Designing a minibinder for a Bacillota head-tail adaptor

The surface this binder covers on its target, a head-tail adaptor from Bacillota, consists of an exposed strand near the amino terminus and the sheet and loops beside it. All the structures and binding outcomes that follow are computed, and none has been measured.

The target sequence is: MRTFMYLRPGNLYKDFIVEENIAGVNASGRPKTSYVGDGTKMVRGVLAEADNKQKMRWEQLQHPISHTIVQSGRPNAKAEDKLILGERIFLVQGVDEAGSLGICTIYYVEERMDVK

The starting binder, 92 residues long, is: HRHALVLLALALLFGSEIERVTLYPKERYVEAKGEVSPLRAFRIRLKSGRHFLMIMIFEPNGGAKVYSDEFPSEPTDAEVERVADEIIRENQ

A model of the two together, with the target as the first chain:
Amino acid sequence: MRTFMYLRPGNLYKDFIVEENIAGVNASGRPKTSYVGDGTKMVRGVLAEADNKQKMRWEQLQHPISHTIVQSGRPNAKAEDKLILGERIFLVQGVDEAGSLGICTIYYVEERMDVK
Amino acid sequence: HRHALVLLALALLFGSEIERVTLYPKERYVEAKGEVSPLRAFRIRLKSGRHFLMIMIFEPNGGAKVYSDEFPSEPTDAEVERVADEIIRENQ
């Protein structure tokens, strides 16, 4: 059966600042997580709301998502990194390289609205 | 930007299930209201082995219409042209 959709005009690309998750241990040997970035590492991608099938799949993996971000080329961020778009913060839940065009990466992300 | 629109369409329709995307080399055109819009066709193979034909019309305003049909096997050039003809007629 033929499906149809319309993609609206406008600047689809957004620039997300990458804050890398750095896993380590503190002086007592306990796990420590920190986020590092100087504001220069970026993902340039297209932000879209995740559909219900994607949300259910990722929720079953106990890594809920709200959106996808599709970038050209190889990944510039990994799972557990943060992608920052102005005041909006997206936690990367998973990263997938798609397609034989060898040219896109899909980030599955959860928008974090509770900044506290 | 056609490239951004193509990436968005692929992500929304197929997501990470894409195994292969092949651009049909012939560009077609839709003419309506004195404007001409390029039409491009893409053969999509999913990791599951499913086949799709995705057709996009790139409108002068910067938006795009996207159509997707499933096929039992990789669509032939004749099948691509037949679907393109149907979609062009629908958009006159």

The binder's fifth strand pairs with the target backbone at Thr3, Met5 and Leu7. Its first helix lies across target Met5, Leu7, Tyr13, Val46 and Val70, while its Asp69, Glu86 and Glu90 form salt bridges with target Arg2. Each mutant is made from the incumbent, the best design so far, and compared with it.

What happens with Val66→Trp, in the binder's fifth strand? The mutant ranks worse. Valine pairs its backbone with target Met5 and rests against Met5 and Leu7, whereas with tryptophan no reliable complex emerges. The large indole probably cannot fit while the strands stay paired.

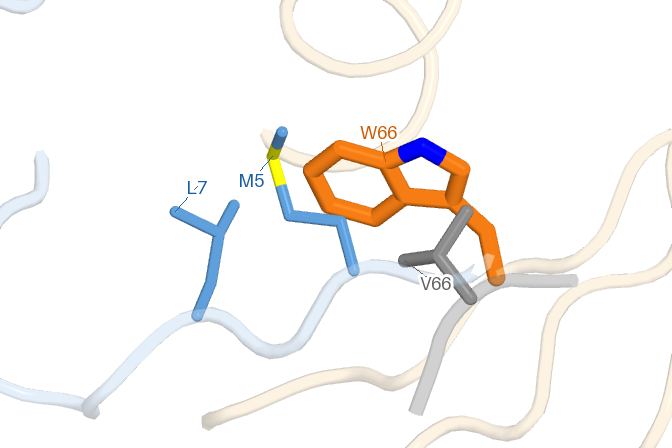
Val66→Trp is shown with the old side chain gray, the new one orange, and target Met5 and Leu7 blue. The close-ups each come from a single predicted structure, whose polar contacts are dashed; a bond that most other predictions lack is treated as absent in the text.

How about Ala64→Ile in that strand, together with Ile87→Met in the second helix? This pair also ranks worse. Binder Ala64 shares a backbone hydrogen bond with target Leu7, and binder Ile87 leans on target Arg2. The mutant's placement is uncertain, and although crowding at the strand is plausible, either replacement could be responsible.

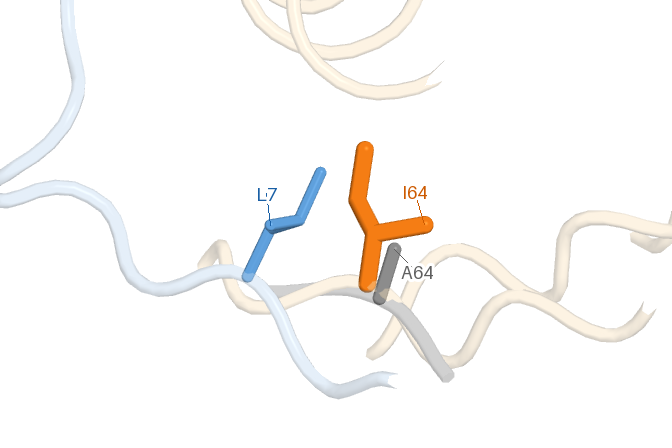
Ala64→Ile is shown beside target Leu7.

What do Leu13→Met in the first helix and Lys65→Tyr in the fifth strand do? They leave the ranking about where it was. Methionine keeps leucine's contact with target Met5 and reaches Thr3, while tyrosine covers target Phe4 and Tyr6 as lysine does. Binder Asn61 loses its hydrogen bond to target Tyr6. Neither replacement is kept.

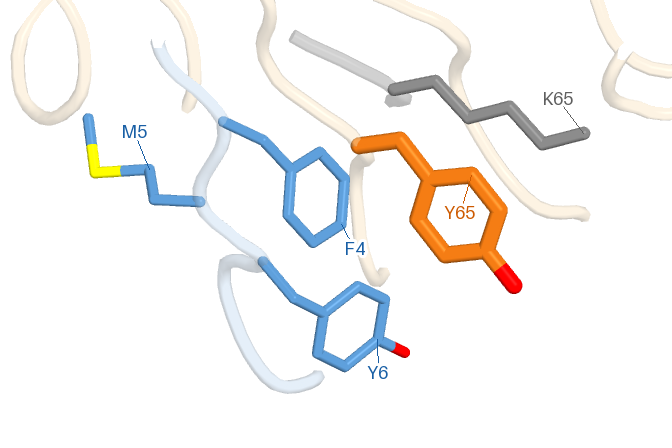
Lys65→Tyr appears with target Phe4, Met5 and Tyr6.

Where does Glu90→Pro, in the second helix, land? It ranks about level with the incumbent, which stays. The salt bridge to target Arg2 disappears, and proline finds no lasting contact. Binder Asp69 and Glu86 also serve that arginine, which may make this bridge dispensable.

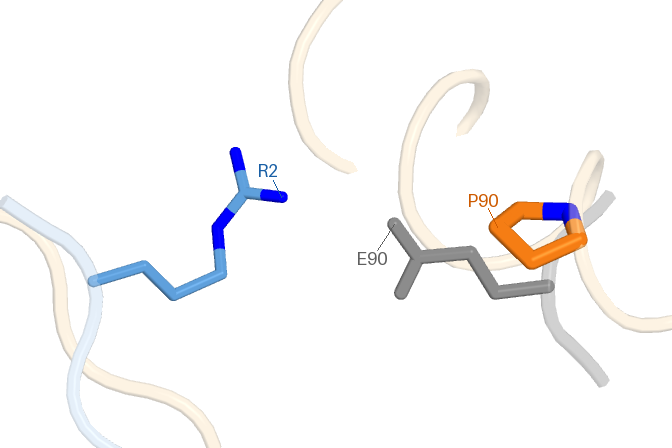
Glu90→Pro is drawn with target Arg2.

And Asn61→Glu, in the loop before the fifth strand? The result is a worse ranking. Asparagine hydrogen-bonds to target Tyr6 and touches Pro9, but the glutamate mutant cannot be placed with confidence. That hydrogen bond has already been lost once without evident cost, so the added charge or length seems the likelier trouble.

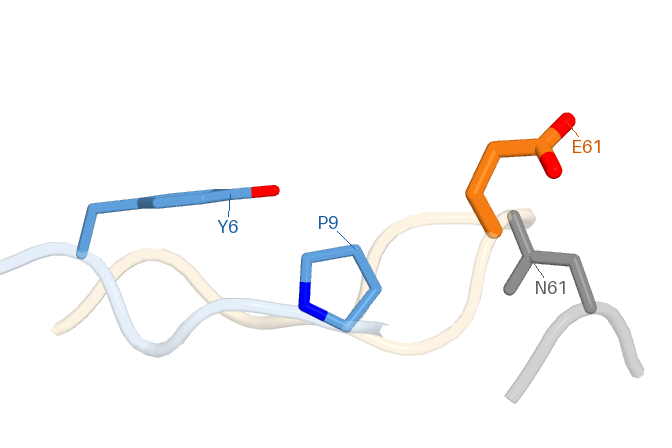
Asn61→Glu is shown near target Tyr6 and Pro9.

What comes of Ala4→Gly, early in the first helix? The ranking hardly moves, and alanine stays. Its methyl group sits against target Tyr13, whereas glycine only grazes Tyr13 and Val46. That small contact apparently contributes little.

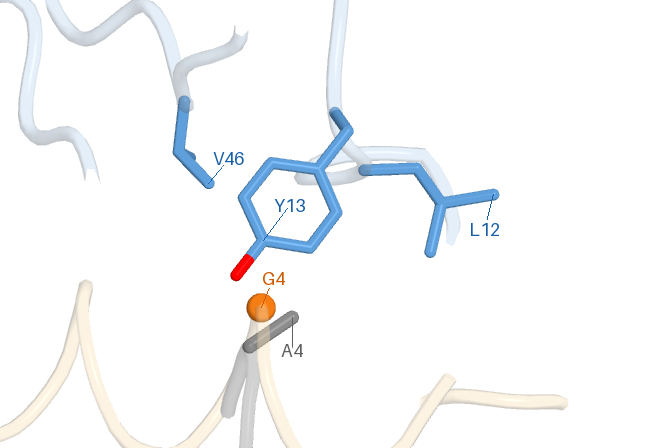
Ala4→Gly appears with target Leu12, Tyr13 and Val46.

How does the fifth strand take Gly62→Tyr with Lys65→Leu? The mutant ranks worse. In the incumbent, glycine just brushes target Pro9 and lysine lies along target Phe4 and Tyr6; the mutant yields no trustworthy arrangement. Glycine may allow a backbone shape that tyrosine resists, but the two effects are not separated.

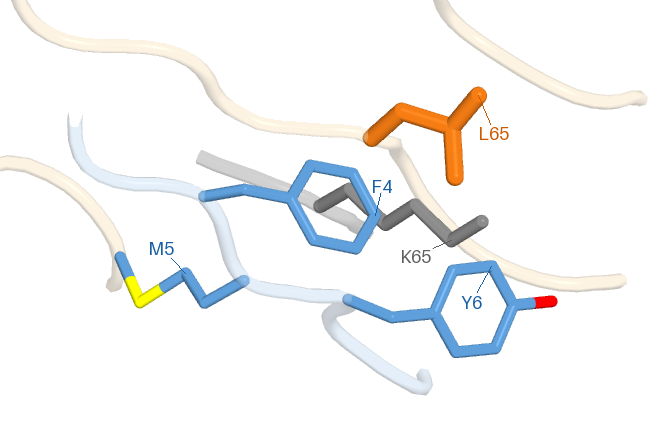
Lys65→Leu is drawn with target Phe4, Met5 and Tyr6.

What about Asn61→Trp in the loop and Ala64→Phe in the adjoining strand? Together they rank worse. The original residues meet target Tyr6, Pro9 and the backbone of Leu7, while the mutant's docking is too uncertain to read. Either ring might crowd this end of the strand pairing.

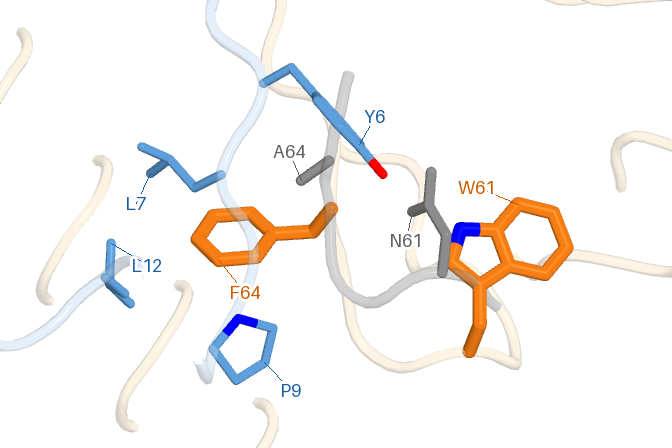
Ala64→Phe and Asn61→Trp are shown with target Tyr6, Leu7, Pro9 and Leu12.

How does Arg20→Thr, in the first strand, compare? It ranks much the same and is set aside. A glancing contact with target Ser100 gives way to an equally faint one with Ile103, suggesting that this position is peripheral.

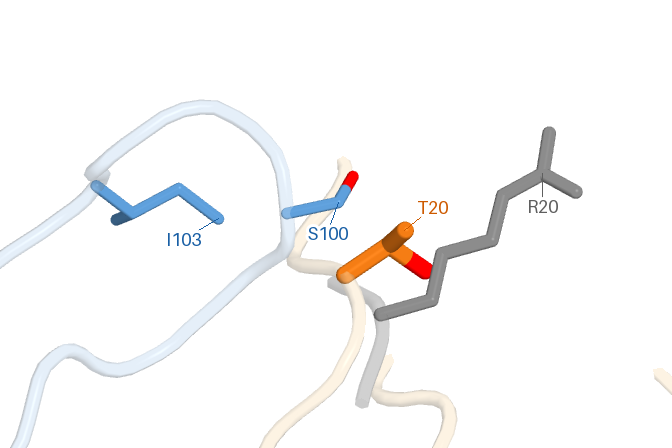
Arg20→Thr appears beside target Ser100 and Ile103.

What follows from Leu5→Lys in the first helix? This mutant ranks better and becomes the incumbent. Leucine nestles against target Leu7 and Leu12. Lysine keeps the Leu7 contact and adds a hydrogen bond to the backbone of target Arg8. Its hydrocarbon stem and amino tip seem suited to a spot where a greasy surface meets exposed loop backbone. The gain comes despite two lost hydrogen bonds, from binder Glu19 to target Ser100 and from binder Asn61 to target Tyr6.

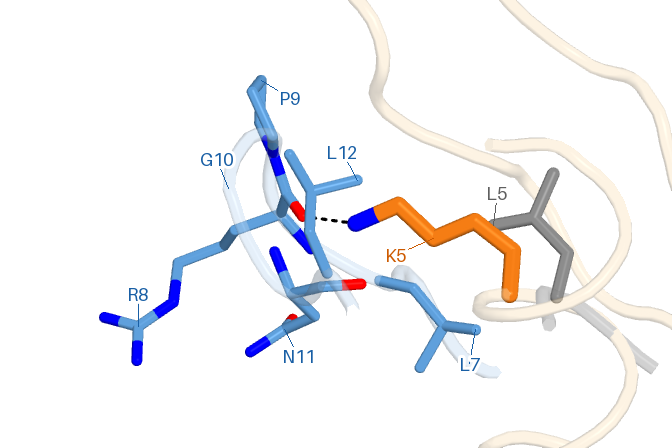
Leu5→Lys is shown along the target stretch from Leu7 to Leu12.

With binder Lys5 in place, what does Ser16→Arg do in the loop after the first helix? The ranking is essentially unchanged, so serine stays. Serine touches target Asp96, whereas arginine sits near the similarly charged target Arg57. Elsewhere, binder Asp69 gains a hydrogen bond to the backbone of target Arg2. Small gains and losses may cancel.

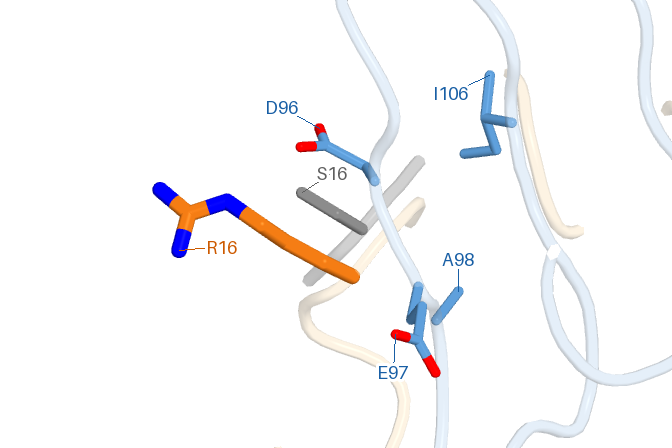
Ser16→Arg is drawn with target Asp96, Glu97, Ala98 and Ile106.

How do Lys5→Tyr in the first helix and Ile18→Val in the following loop fare? They rank worse. Lysine holds target Leu7 and the Arg8 backbone, and isoleucine pairs its backbone with target Gly99, but no dependable complex is found for the mutant. Losing lysine's flexible reach is a reasonable suspect, though valine may share the blame.

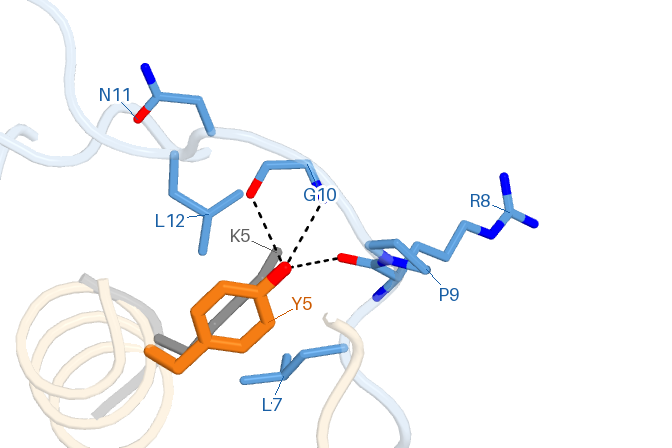
Lys5→Tyr appears along the target stretch from Leu7 to Leu12.

What if the first helix receives both Ala4→Pro and Leu12→Arg? The mutant ranks far better, and both replacements are carried forward. Proline extends alanine's contact with target Tyr13 to Val46, near the start of a helix, where its ring is usually tolerated. Arginine retains leucine's contact with target Met5, reaches the acidic Asp51 and hydrogen-bonds to the backbone of Glu49.

Neighbouring contacts shift too. Binder Arg2 gains a backbone hydrogen bond to target Tyr13 as binder His3 loses its bond there, and binder Lys5 now also bonds to the backbone of target Gly10. Binder Leu7 leaves target Ser72 and takes over target Val46 from binder Leu8. The helix may be better seated overall, but neither replacement can claim the credit alone.

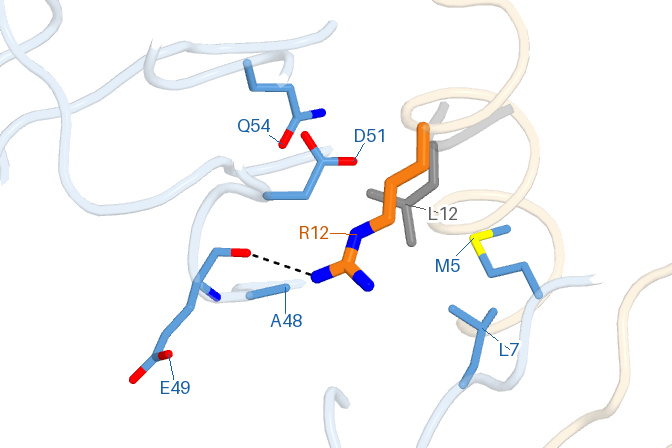
Leu12→Arg is shown with target Met5, Leu7, Ala48, Glu49, Asp51 and Gln54.

What does the loop replacement Ser16→Arg do on this incumbent? Here it ranks better and is kept. Arginine still lies near target Arg57, but now preserves serine's contact with target Asp96, and binder Arg12 gains a contact with target Leu7. The nearby acid may offset the repulsion, so the value of this replacement seems to depend on how the preceding helix sits.

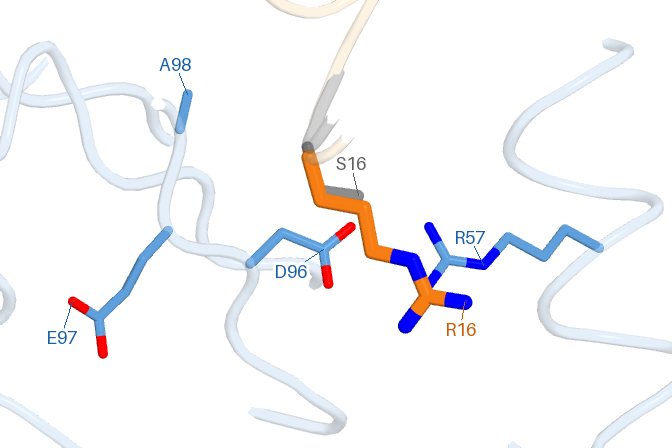
Ser16→Arg appears with target Arg57, Asp96, Glu97 and Ala98.

Where does Pro4→Gln leave the first helix? The design ranks far worse. Glutamine keeps proline's contacts with target Tyr13 and Val46, touches target Leu12, and hydrogen-bonds to the backbone of Leu12 and Tyr13. Binder His3 regains its bond to target Tyr13 while binder Arg2 loses its own, and binder Leu7 and Leu8 leave target Gln71 and Asn11, respectively. The local gains do not explain the drop; perhaps proline's compact ring positions the helix more favorably.

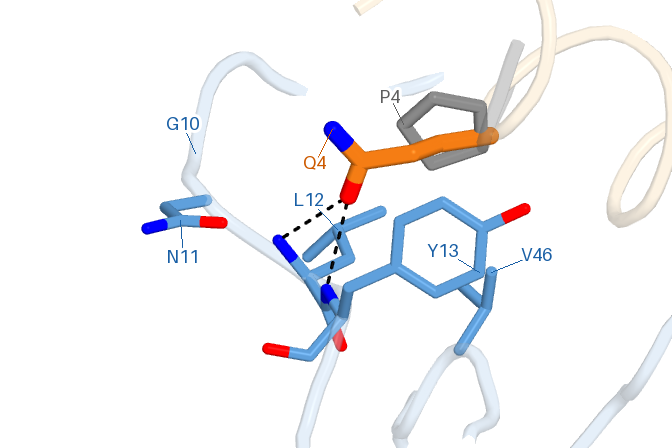
Pro4→Gln is drawn with target Gly10, Asn11, Leu12, Tyr13 and Val46.

What is the effect of Ala11→Glu in the first helix with Ala64→Ser in the fifth strand? A far worse ranking follows. Glutamate keeps alanine's contacts with target Val70 and Ile106, adds Thr68 and hydrogen-bonds to Gln54. Serine preserves the backbone bond to target Leu7. However, binder Arg12 loses target Leu7 and Asp51, and binder Pro4 trades target Val46 for Leu12. A charge on this hydrophobic patch may displace the helix, although serine cannot be cleared.

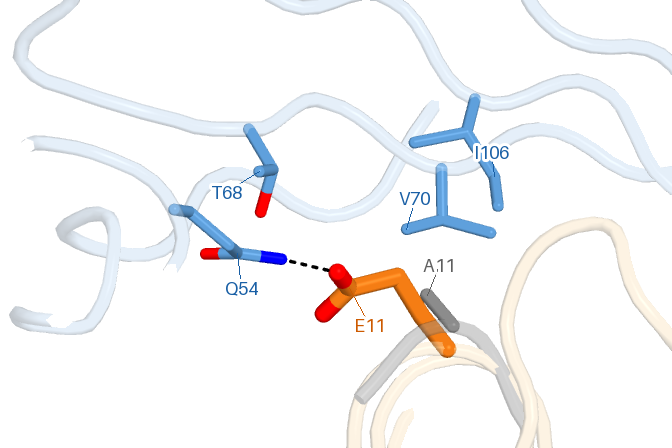
Ala11→Glu is shown with target Gln54, Thr68, Val70 and Ile106.

How about Ile18→Val in the loop with Ala64→Leu in the fifth strand? This mutant ranks far worse. Valine keeps the backbone bond to target Gly99 but loses isoleucine's contact with Ala98. Leucine keeps the backbone bond to target Leu7 and also presses against that residue. Binder Arg16 even gains a salt bridge to target Asp96, and binder Glu19 a backbone bond to target Ser100. These contacts leave so large a fall unexplained.

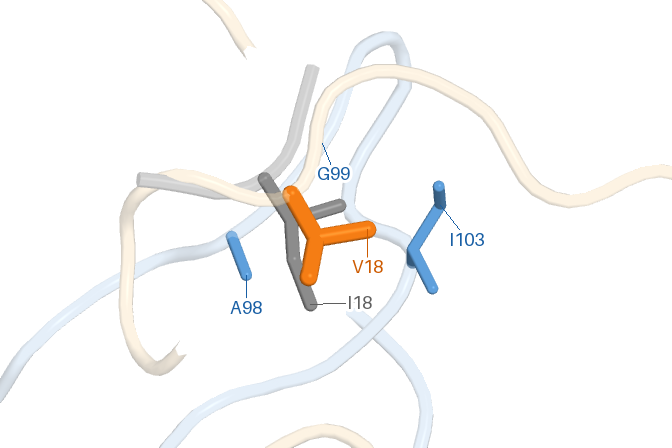
Ile18→Val appears with target Ala98, Gly99 and Ile103.

The best design overall carries Ala4→Pro, Leu5→Lys, Leu12→Arg and Ser16→Arg. It ranks far better than the start, and its interface is predicted with confidence.

Its sequence is: HRHPKVLLALARLFGREIERVTLYPKERYVEAKGEVSPLRAFRIRLKSGRHFLMIMIFEPNGGAKVYSDEFPSEPTDAEVERVADEIIRENQ

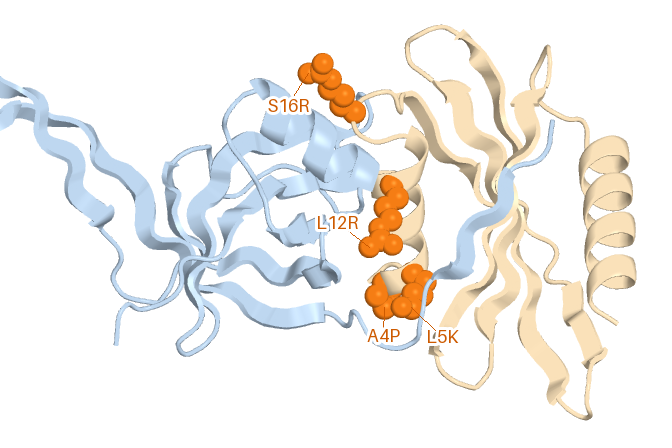
The whole final complex is shown with the target pale blue, the binder pale orange, and side chains that differ from the start as orange spheres.

What, then, does this target want? The predictions favor a binder strand that pairs with the target's backbone through Ala64, Val66 and Ser68, with acidic side chains nearby for target Arg2. They favor valine over tryptophan at binder position 66 and asparagine over glutamate at 61. Keeping binder Ala64 and Ile18 looks prudent, since every mutant altering either ranks worse, though always alongside another replacement.

Along the binder's first helix, the predictions favor Lys5 and the combination of Pro4 with Arg12: a compact ring against target Tyr13 and Val46, and long, positive side chains that cross hydrophobic surface to reach target backbone. Binder Arg16 helps once that combination is present. Glutamine at binder position 4 is best avoided, as, less certainly, is a charge at 11. Added contacts alone do not promise stronger predicted binding, especially when they come at the expense of those the helix already makes.